# Reading a nanobody interface on an AIG2-like domain

The surface this nanobody covers is made mostly of β-strands and neighbouring loops, with hydrophobic and aromatic side chains set among polar and charged ones. It belongs to a gamma-glutamylcyclotransferase AIG2-like domain-containing protein from Pseudomonadota.

Target sequence: MRIQYLFVYGSLKPGEKAHHYFDQIQGIWCDAYCFGNWIDDIDIGYPIISLDTNGEKIEGKLFHSNQLQNIIKEIDQYEGEEYKRVITKIHLNNGSSVKAFIYEKKR

Starting nanobody (VHH): EVQLVESGGGVVQPGGSLRLSCAASGFTFSSYAMYWYRQAAGIERELIAAIYVGGLAGYVDSVKGRFTISRDNSENTMYLQMNSLRAEDTGLYYCATNEYVDDEGVRTYWGQGTLVTVSS

Structure prediction before any mutation:
């Protein structure tokens, strides 16, 4: 069974520069959050975090689709060398949680 | 054993309404998110609606405003109210739930499906 959730907190969000990757498939968007630390790296020039259960609340959007695998490799290429895709617990605002892909700082 | 049984499908004209039910047993229904999927001929099964623990609902754009998902935890039943039906809504409708098995494993339980045909 494949992970069907992707949490985004930057340019992939609805209304943002890279959101068009999601036009290819149907899915459900909702508000969600994780915990981590924003990385202040001037050379990156776009939002990036490291996951940390003791970090700050990172608000973003959660995408759910059973077709996520159809676009995930294109998103991997878009995120490039500065990000790695990992699986983590993502919290919904009603107190429930899901396992989702997220892109965090590669190191 | 986990069992999901859909009902309420049928033949309707465009613009009509149907209410689907998903009766669940074999697990603690109130602790799990529940989902509706649909499958048109020749197309893979697609997620269309979700209802999370605590009652938060979500929909894909193609059904938003026309379909309403709900749940009754005392009856272990999820519903899909479908209004303003269109020909493209024709298909098999499945209810589903997911169970985490380990850190990376998810097991999906499916019902048998109920057929919705929208024809003029």
């Amino acid at each position: 069974m494949r992970i069907q959730y992707l949490f985004v907190y930057g340019s992939l969000k609805p209304g943002e520069k890279a959101h068009h990757y999601f036009d290819q498939i149907q899915g459900i968007w909702c508000d969600a959050y994780c915990f981590g630390n924003w990385i202040d790296d001037i050379d990156i020039g776009y939002p990036i975090i490291s996951l940390d259960t003791n970090g700050e609340k990172i608000e973003g959007k959660l995408f759910h689709s059973n077709q996520l695998q159809n676009i995930i490799k294109e998103i991997d290429q878009y995120e490039g060398e500065e990000y790695k895709r990992v699986i983590t617990k993502i919290h919904l605002n009603n107190g429930s949680s899901v396992k989702a892909f997220i892109y965090e700082k590669k190191r | 054993e986990v069992q999901l049984v859909e009902s309420g499908g049928g033949v309707v004209q465009p613009g009509g309404s149907l209410r689907l039910s998903c009766a669940a047993s074999g697990f603690t229904f109130s602790s799990y998110a529940m989902y509706w999927y649909r499958q048109a001929a020749g197309i893979e099964r697609e997620l269309i609606a979700a209802i999370y623990v605590g009652g938060l609902a979500g929909y894909v754009d193609s059904v938003k405003g026309r379909f309403t998902i709900s749940r009754d935890n005392s009856e272990n039943t999820m519903y899909l109210q479908m209004n303003s039906l269109r020909a493209e809504d024709t298909g098999l409708y499945y209810c589903a739930t997911n169970e985490y098995v380990d850190d990376e494993g998810v097991r999906t339980y499916w019902g048998q499906g109920t057929l919705v045909t929208v024809s003029s």

Residues are numbered sequentially along each chain, without an antibody numbering scheme. All structures and binding effects here are predictions, and none has been measured. Each design is made from, and compared with, the best so far, called the working design.

## CDR3 and the target's N-terminus

In the binder's CDR3, Tyr100 rests against target Val98, while Gly105 has no steady partner. Does the Y100Q/G105F variant retain less affinity than the starting nanobody? No, it is predicted to hold far more, and it becomes the working design.

Gln100 lies against target Lys99, and Phe105 covers target Met1 and Arg2. In CDR2, Tyr52 gains contact with target Tyr5 and Cys30, and Leu56 with target Leu92. A ring in place of glycine plausibly buries more of the N-terminus, though the two substitutions cannot be judged separately.

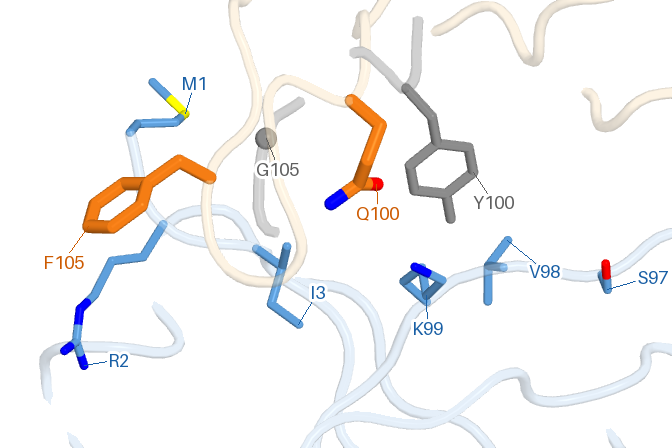
Y100Q/G105F near target Met1, Arg2, Val98 and Lys99, with old side chains gray, new ones orange and target residues blue. Here and below, any dashes link polar atoms that lie close in one sampled model; the discussion ignores those that don't recur across predictions.

## CDR2 and its surroundings

Binder Val53 makes a backbone hydrogen bond to target Asn94, and binder Asn98 grazes target Gln4. With V53L/N98G, would the binder hold on more firmly? No, about as firmly as before in the prediction, so the working design stays.

Leu53 keeps the bond and reaches target Ser96, while Gly98 has no lasting contact. Binder Tyr52 loses target Tyr5 and binder Phe105 loses target Met1, so gains and losses may cancel.

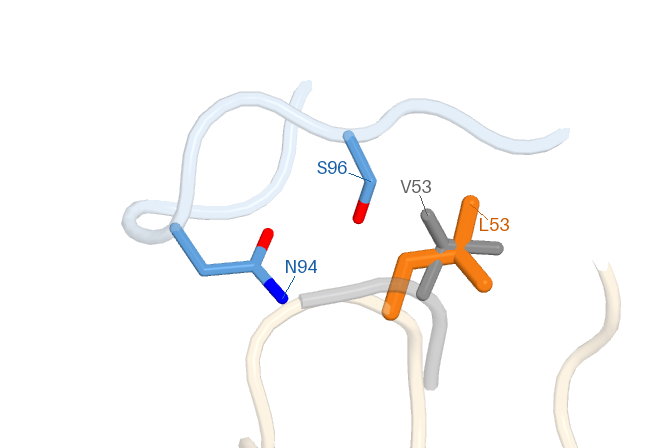
V53L beside target Asn94 and Ser96.

Further along CDR2, Ala57 has no steady partner and Tyr59 only brushes target Gly27 and Ile28. Does A57N/Y59M improve binding? No, predicted binding is worse, and the pair is dropped.

Asn57 finds no partner either, Met59 skims target Ile28, and binder Tyr52 parts from target Cys30. The direct contacts explain little, so the effect may run through the loop's shape.

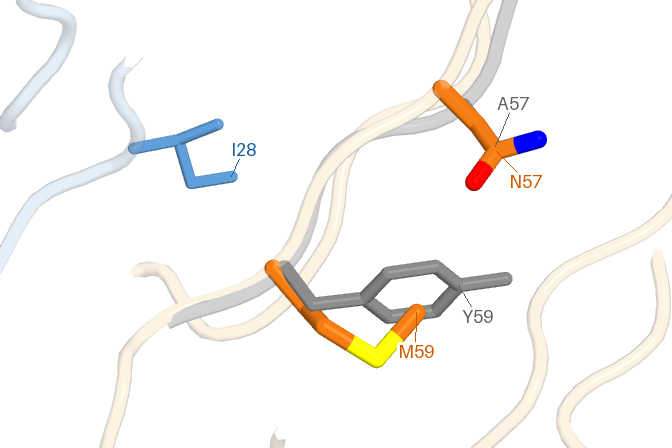
A57N/Y59M near target Ile28.

Binder Tyr52 sits against target Tyr5, Cys30 and Leu92. Its neighbour Leu56 meets target Leu92 and Asn94, and binder Gly58 just reaches target Ile28. Is Y52M/L56N/G58L a gain, a loss or a wash? A large predicted loss, and it is set aside.

The binder can no longer be placed reliably, so there are no new contacts to read. Removing a ring, making a hydrophobic contact polar and crowding a glycine site could each contribute.

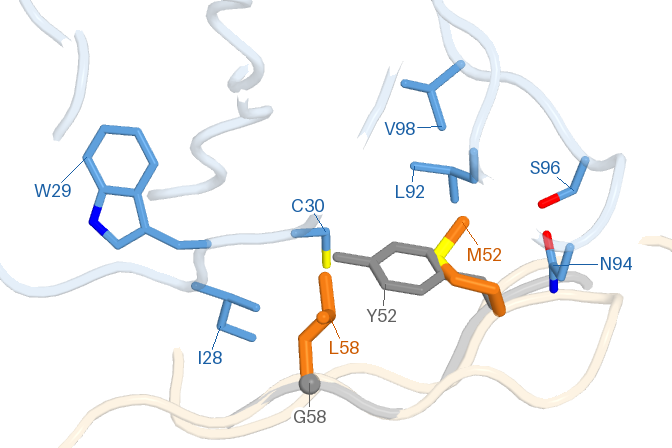
Y52M and G58L laid onto the earlier design's pose, near target Ile28, Cys30 and Leu92.

Ala33 in CDR1 makes no steady contact, and Gly54 in CDR2 lightly touches target Asn94. Is A33L/G54L harmful or helpful? Very harmful, the prediction suggests, and the working design stands.

Leu54 settles against target Asn94, and Leu33 grazes target Tyr5 and Val98. But binder Tyr52 loses target Tyr5 and Cys30, and binder Val53 loses its bond to Asn94. Added bulk may be displacing CDR2.

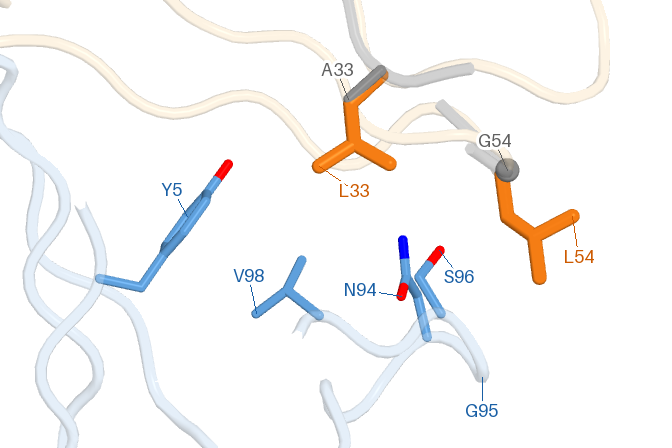
A33L/G54L near target Tyr5, Asn94 and Val98.

Binder Gly54 and Gly55 both lie at the fringe of target Asn94. Does G54L/G55D retain less affinity than the working design? No, its computed affinity is higher, and both substitutions are carried forward.

Leu54 makes a backbone hydrogen bond to Asn94 and lies along target Asn94, Gly95 and Ser96, while Asp55 stays peripheral. Binder Tyr52 adds packing and a hydrogen bond with target His64, and binder Val53 meets Ser96. The loop seems better seated. Since Leu54 is accommodated here, the previous loss probably came from Leu33 or from the two leucines together.

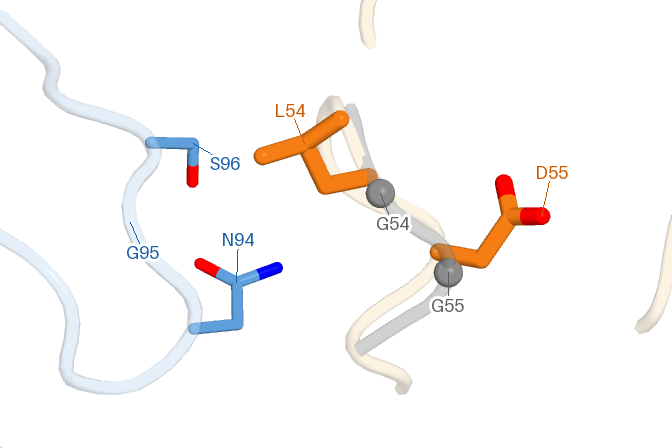
G54L/G55D beside target Asn94, Gly95 and Ser96.

## The aromatic contacts and their neighbours

Binder Tyr35 hydrogen-bonds to target Tyr5 and leans on target His64. In CDR3, Val101 has no steady partner and Phe105 covers target Met1 and Arg2. Would Y35F/V101L/F105Y make the binder hold more firmly? Yes, more firmly as modelled, and this becomes the working design.

Phe35 keeps His64 but gives up the hydrogen bond, Leu101 remains unengaged, and Tyr105 keeps the same partners. The contacts do not explain the gain. One possibility is that the hydroxyl at position 35 costs more to strip of water than its bond repays.

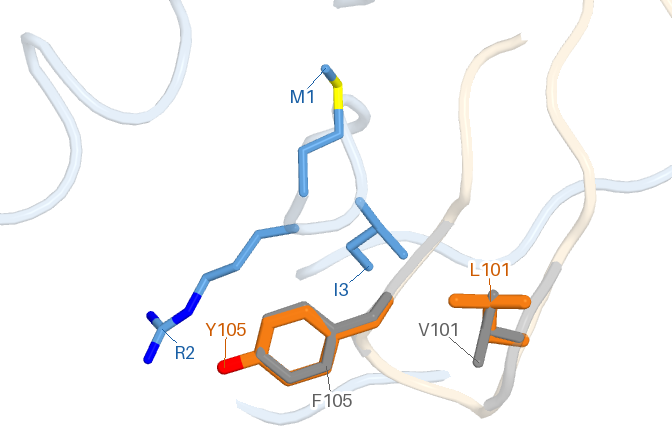
F105Y and V101L with target Met1, Arg2 and Ile3.

Binder Tyr52 now touches target Tyr5, Cys30, His64 and Leu92 and hydrogen-bonds to that histidine, whereas binder Thr108 scarcely reaches target Met1. Does Y52S/T108I make binding better? No, it is predicted to be far worse, and neither substitution stays.

No dependable binding arrangement emerges. Serine keeps a hydroxyl but cannot fill the space of a ring, which makes it the likelier cause.

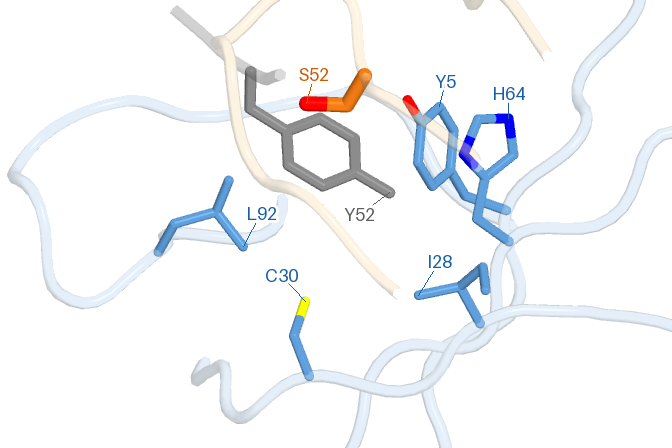
Y52S among target Tyr5, Cys30, His64 and Leu92.

Binder Leu56 rests on target Leu92 and Asn94. Binder Val106 lies against target Met1, with a hydrogen bond joining their backbones. What of L56F/V106T: gain, loss or wash? A computed loss, so the working design is unchanged.

Phe56 shifts to target Cys30, which binder Tyr52 loses, and binder Leu54 leaves target Ser96. Thr106 keeps the backbone bond without the packing. The new ring may compete with Tyr52, and polar threonine may suit methionine less well.

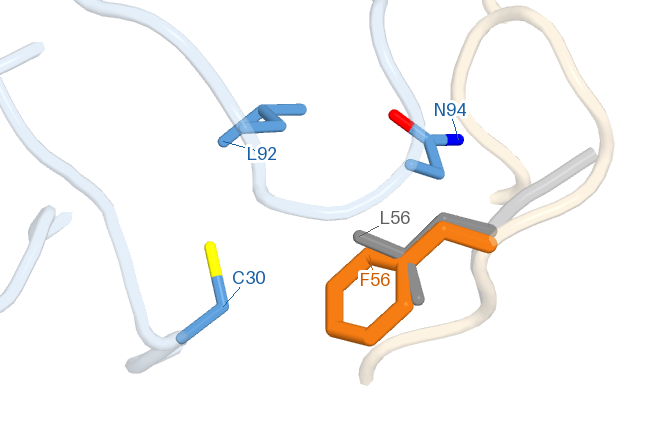
L56F near target Cys30, Leu92 and Asn94.

The binder's Phe35 touches target His64, its Gln100 target Lys99, and its Tyr105 target Met1 and Arg2. Is F35Y/Q100Y/Y105W harmful or helpful? Harmful, according to the prediction, and it is not kept.

All those contacts survive. Tyr35 even regains its bond to target Tyr5, and Tyr100 adds target Ile3 and a hydrogen bond to the Lys99 backbone. The contacts leave this loss unexplained, a reminder that extra hydrogen bonds need not pay.

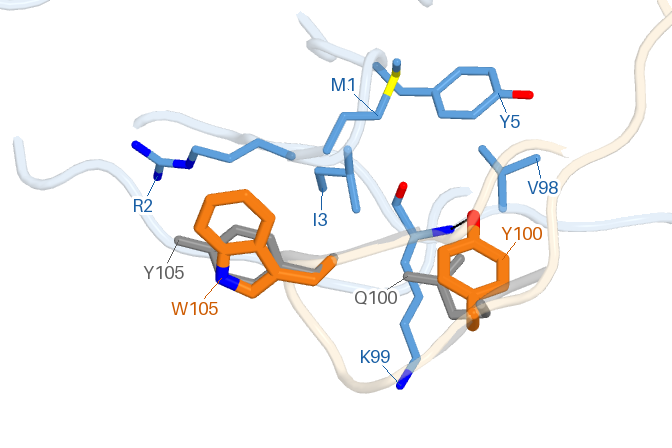
Y105W and Q100Y near target Met1, Arg2, Ile3 and Lys99.

Return to binder Tyr52, nestled among target Tyr5, Cys30, His64 and Leu92, with binder Gly58 skimming target Ile28 and binder Tyr105 on the target's N-terminus. Does Y52M/G58K/Y105F retain less affinity? Yes, far less is predicted, and the design is discarded.

Its position on the target is too uncertain to describe. Phe105 served in earlier working designs, so suspicion falls on the lost ring at 52, the long charged side chain at 58, or both.

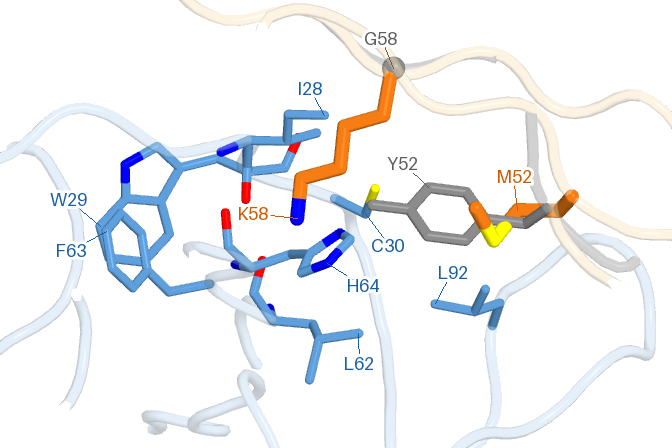
Y52M and G58K laid onto the earlier design's pose, near target Ile28, Cys30, His64 and Leu92.

Now take three binder tyrosines: Tyr52 in that same cluster, Tyr59 at the edge of target Gly27 and Ile28, and Tyr105 over target Met1 and Arg2. Would Y52H/Y59V/Y105E give a firmer hold? No, the modelled hold is far weaker, and the tyrosines stay.

Again no trustworthy pose appears. Histidine, smaller and more polar, may be a poor stand-in at 52, although the other two positions lose their rings as well.

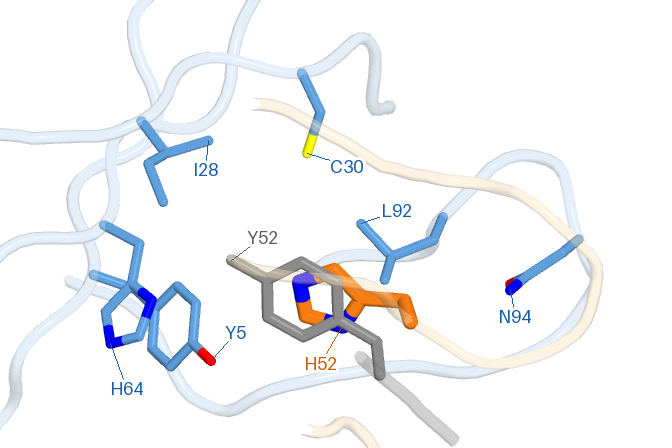
Y52H among target Tyr5, Cys30, His64 and Leu92.

## Around target Asn94 and Arg2

Binder Ala50 brushes target Ile28 and His64. Binder Leu54 follows the target from Asn94 to Ser96, with a backbone bond to Asn94. Does A50G/L54Y bind better? No, expected binding falls, and the pair is left behind.

Gly50 only grazes Ile28, and Tyr54 keeps target Gly95 and Ser96 but loses Asn94. Binder Tyr52 loses target Cys30 and Leu92, and binder Val53 loses a backbone bond to Ser96. A bulkier tip or a looser base could be unsettling CDR2.

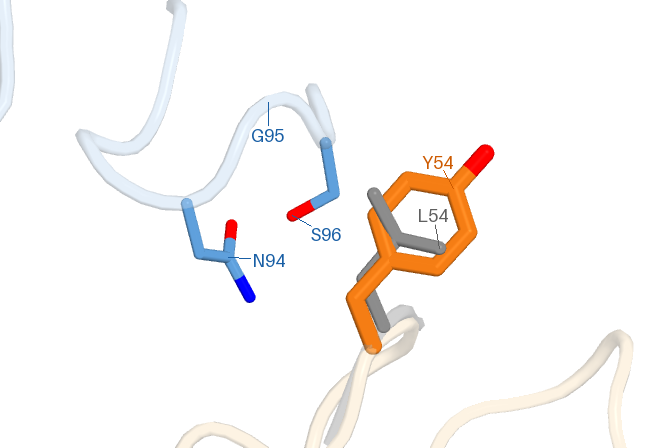
L54Y beside target Asn94, Gly95 and Ser96.

Binder Glu104 forms a salt bridge with target Arg2, pairs backbones with target Ile3 and rests on target Ile87. Binder Phe35 meets target His64, and binder Tyr59 skims target Gly27 and Ile28. Is F35Y/Y59N/E104A a gain, a loss or a wash? A large loss in predicted binding, so nothing carries forward.

Tyr35 bonds to target Tyr5 and Asn59 stays peripheral, but Ala104 keeps only glancing contacts. Binder Tyr52 also loses target Cys30, and binder Val53 its packing with target Ser96. Losing the glutamate's anchoring is a plausible cause, though it is not isolated.

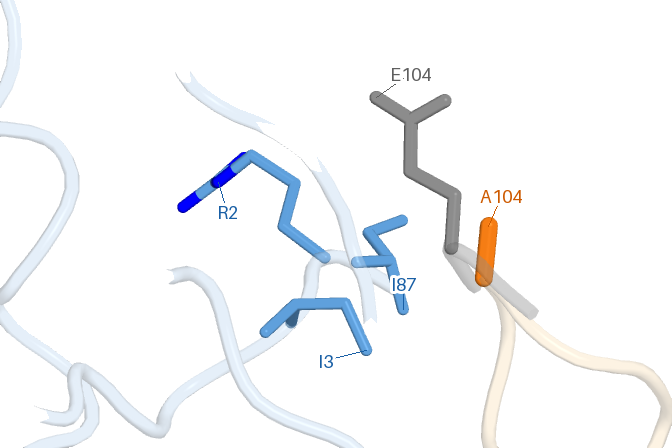
E104A near target Arg2, Ile3 and Ile87.

Binder Leu54 still lines target Asn94 to Ser96, and binder Gln100 lies against target Lys99. Is L54G/Q100Y harmful or helpful? Neither, by prediction, and the working design remains.

Gly54 keeps the backbone bond to Asn94 without the packing, and binder Leu56 loses Asn94. Tyr100 adds target Ile3 and a bond to the Lys99 backbone. The substitutions may offset each other, or neither may matter much.

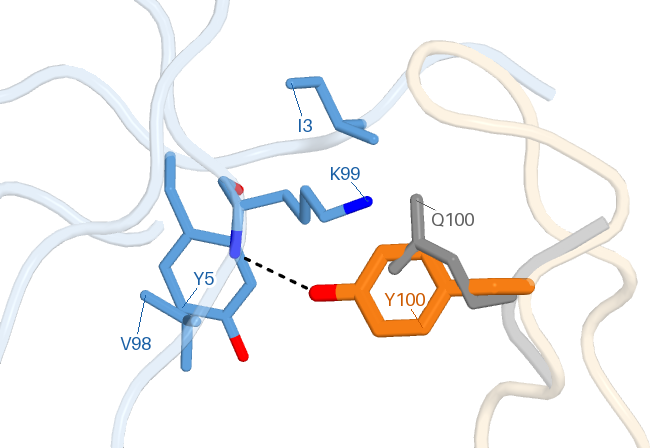
Q100Y near target Ile3, Tyr5, Val98 and Lys99.

Binder Val53 makes backbone bonds to target Asn94 and Ser96 and nestles against the latter. Binder Tyr59 brushes target Gly27 and Ile28, and binder Glu104 engages target Arg2, Ile3 and Ile87. Does V53G/Y59G/E104R retain less affinity? Yes, less is predicted, and it is not adopted.

Both glycines make only faint contact, Arg104 keeps just Ile87, and binder Leu54 lets go of Asn94. Target Gln26 loses its bond with binder Glu46 and gains a backbone bond with binder Ser62. A positive charge near Arg2 and a floppier CDR2 are both reasonable explanations.

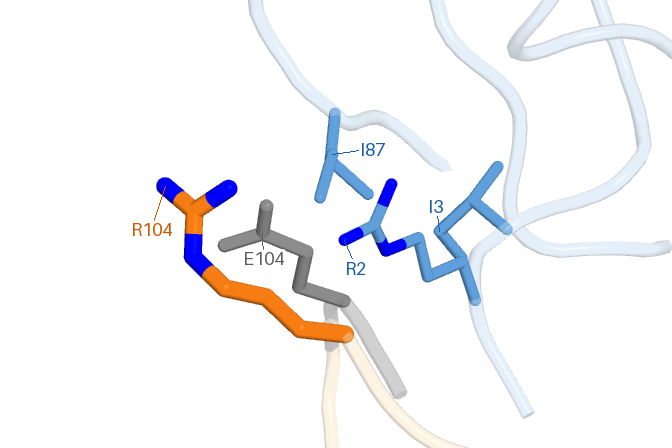
E104R near target Arg2, Ile3 and Ile87.

## The whole interface

The best design overall carries Y35F/G54L/G55D/Y100Q/V101L/G105Y. It is predicted to bind far better than the start, with a confidently modelled interface.

Final sequence: EVQLVESGGGVVQPGGSLRLSCAASGFTFSSYAMFWYRQAAGIERELIAAIYVLDLAGYVDSVKGRFTISRDNSENTMYLQMNSLRAEDTGLYYCATNEQLDDEYVRTYWGQGTLVTVSS

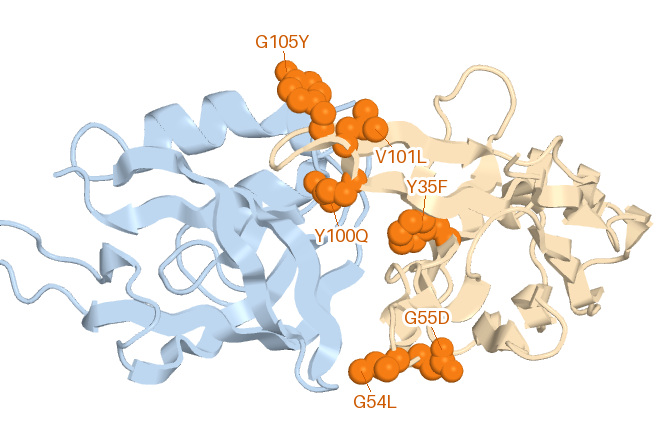
The final complex, with the target pale blue, the binder pale orange and side chains that differ from the start as orange spheres.

So what does this target want from a binder? In CDR2, the predictions favor tyrosine at 52, set among target Tyr5, Cys30, His64 and Leu92. Around it they favor aliphatic side chains at 53, 54 and 56, along the target from Leu92 to Ser96, though glycine at 54 does about as well when paired with Tyr100.

In CDR3, they favor acidic Asp103 and Glu104 opposite target Lys99 and Arg2, an aromatic ring at 105, and valine at 106 against target Met1. Phenylalanine at binder position 35 suffices against target His64. The framework's Tyr37, Arg45, Glu46, Leu47, Val60 and Ser62 cover the region around target Gln4, Gln26 and Asn66, but these, like Asp103, are never varied.

The predictions disfavor designs that replace binder Tyr52, Tyr59 or Glu104, add bulk at 33 or 58, or put rings at 54 or 56. Each of these substitutions comes with others, so the preferences at individual positions remain inferences.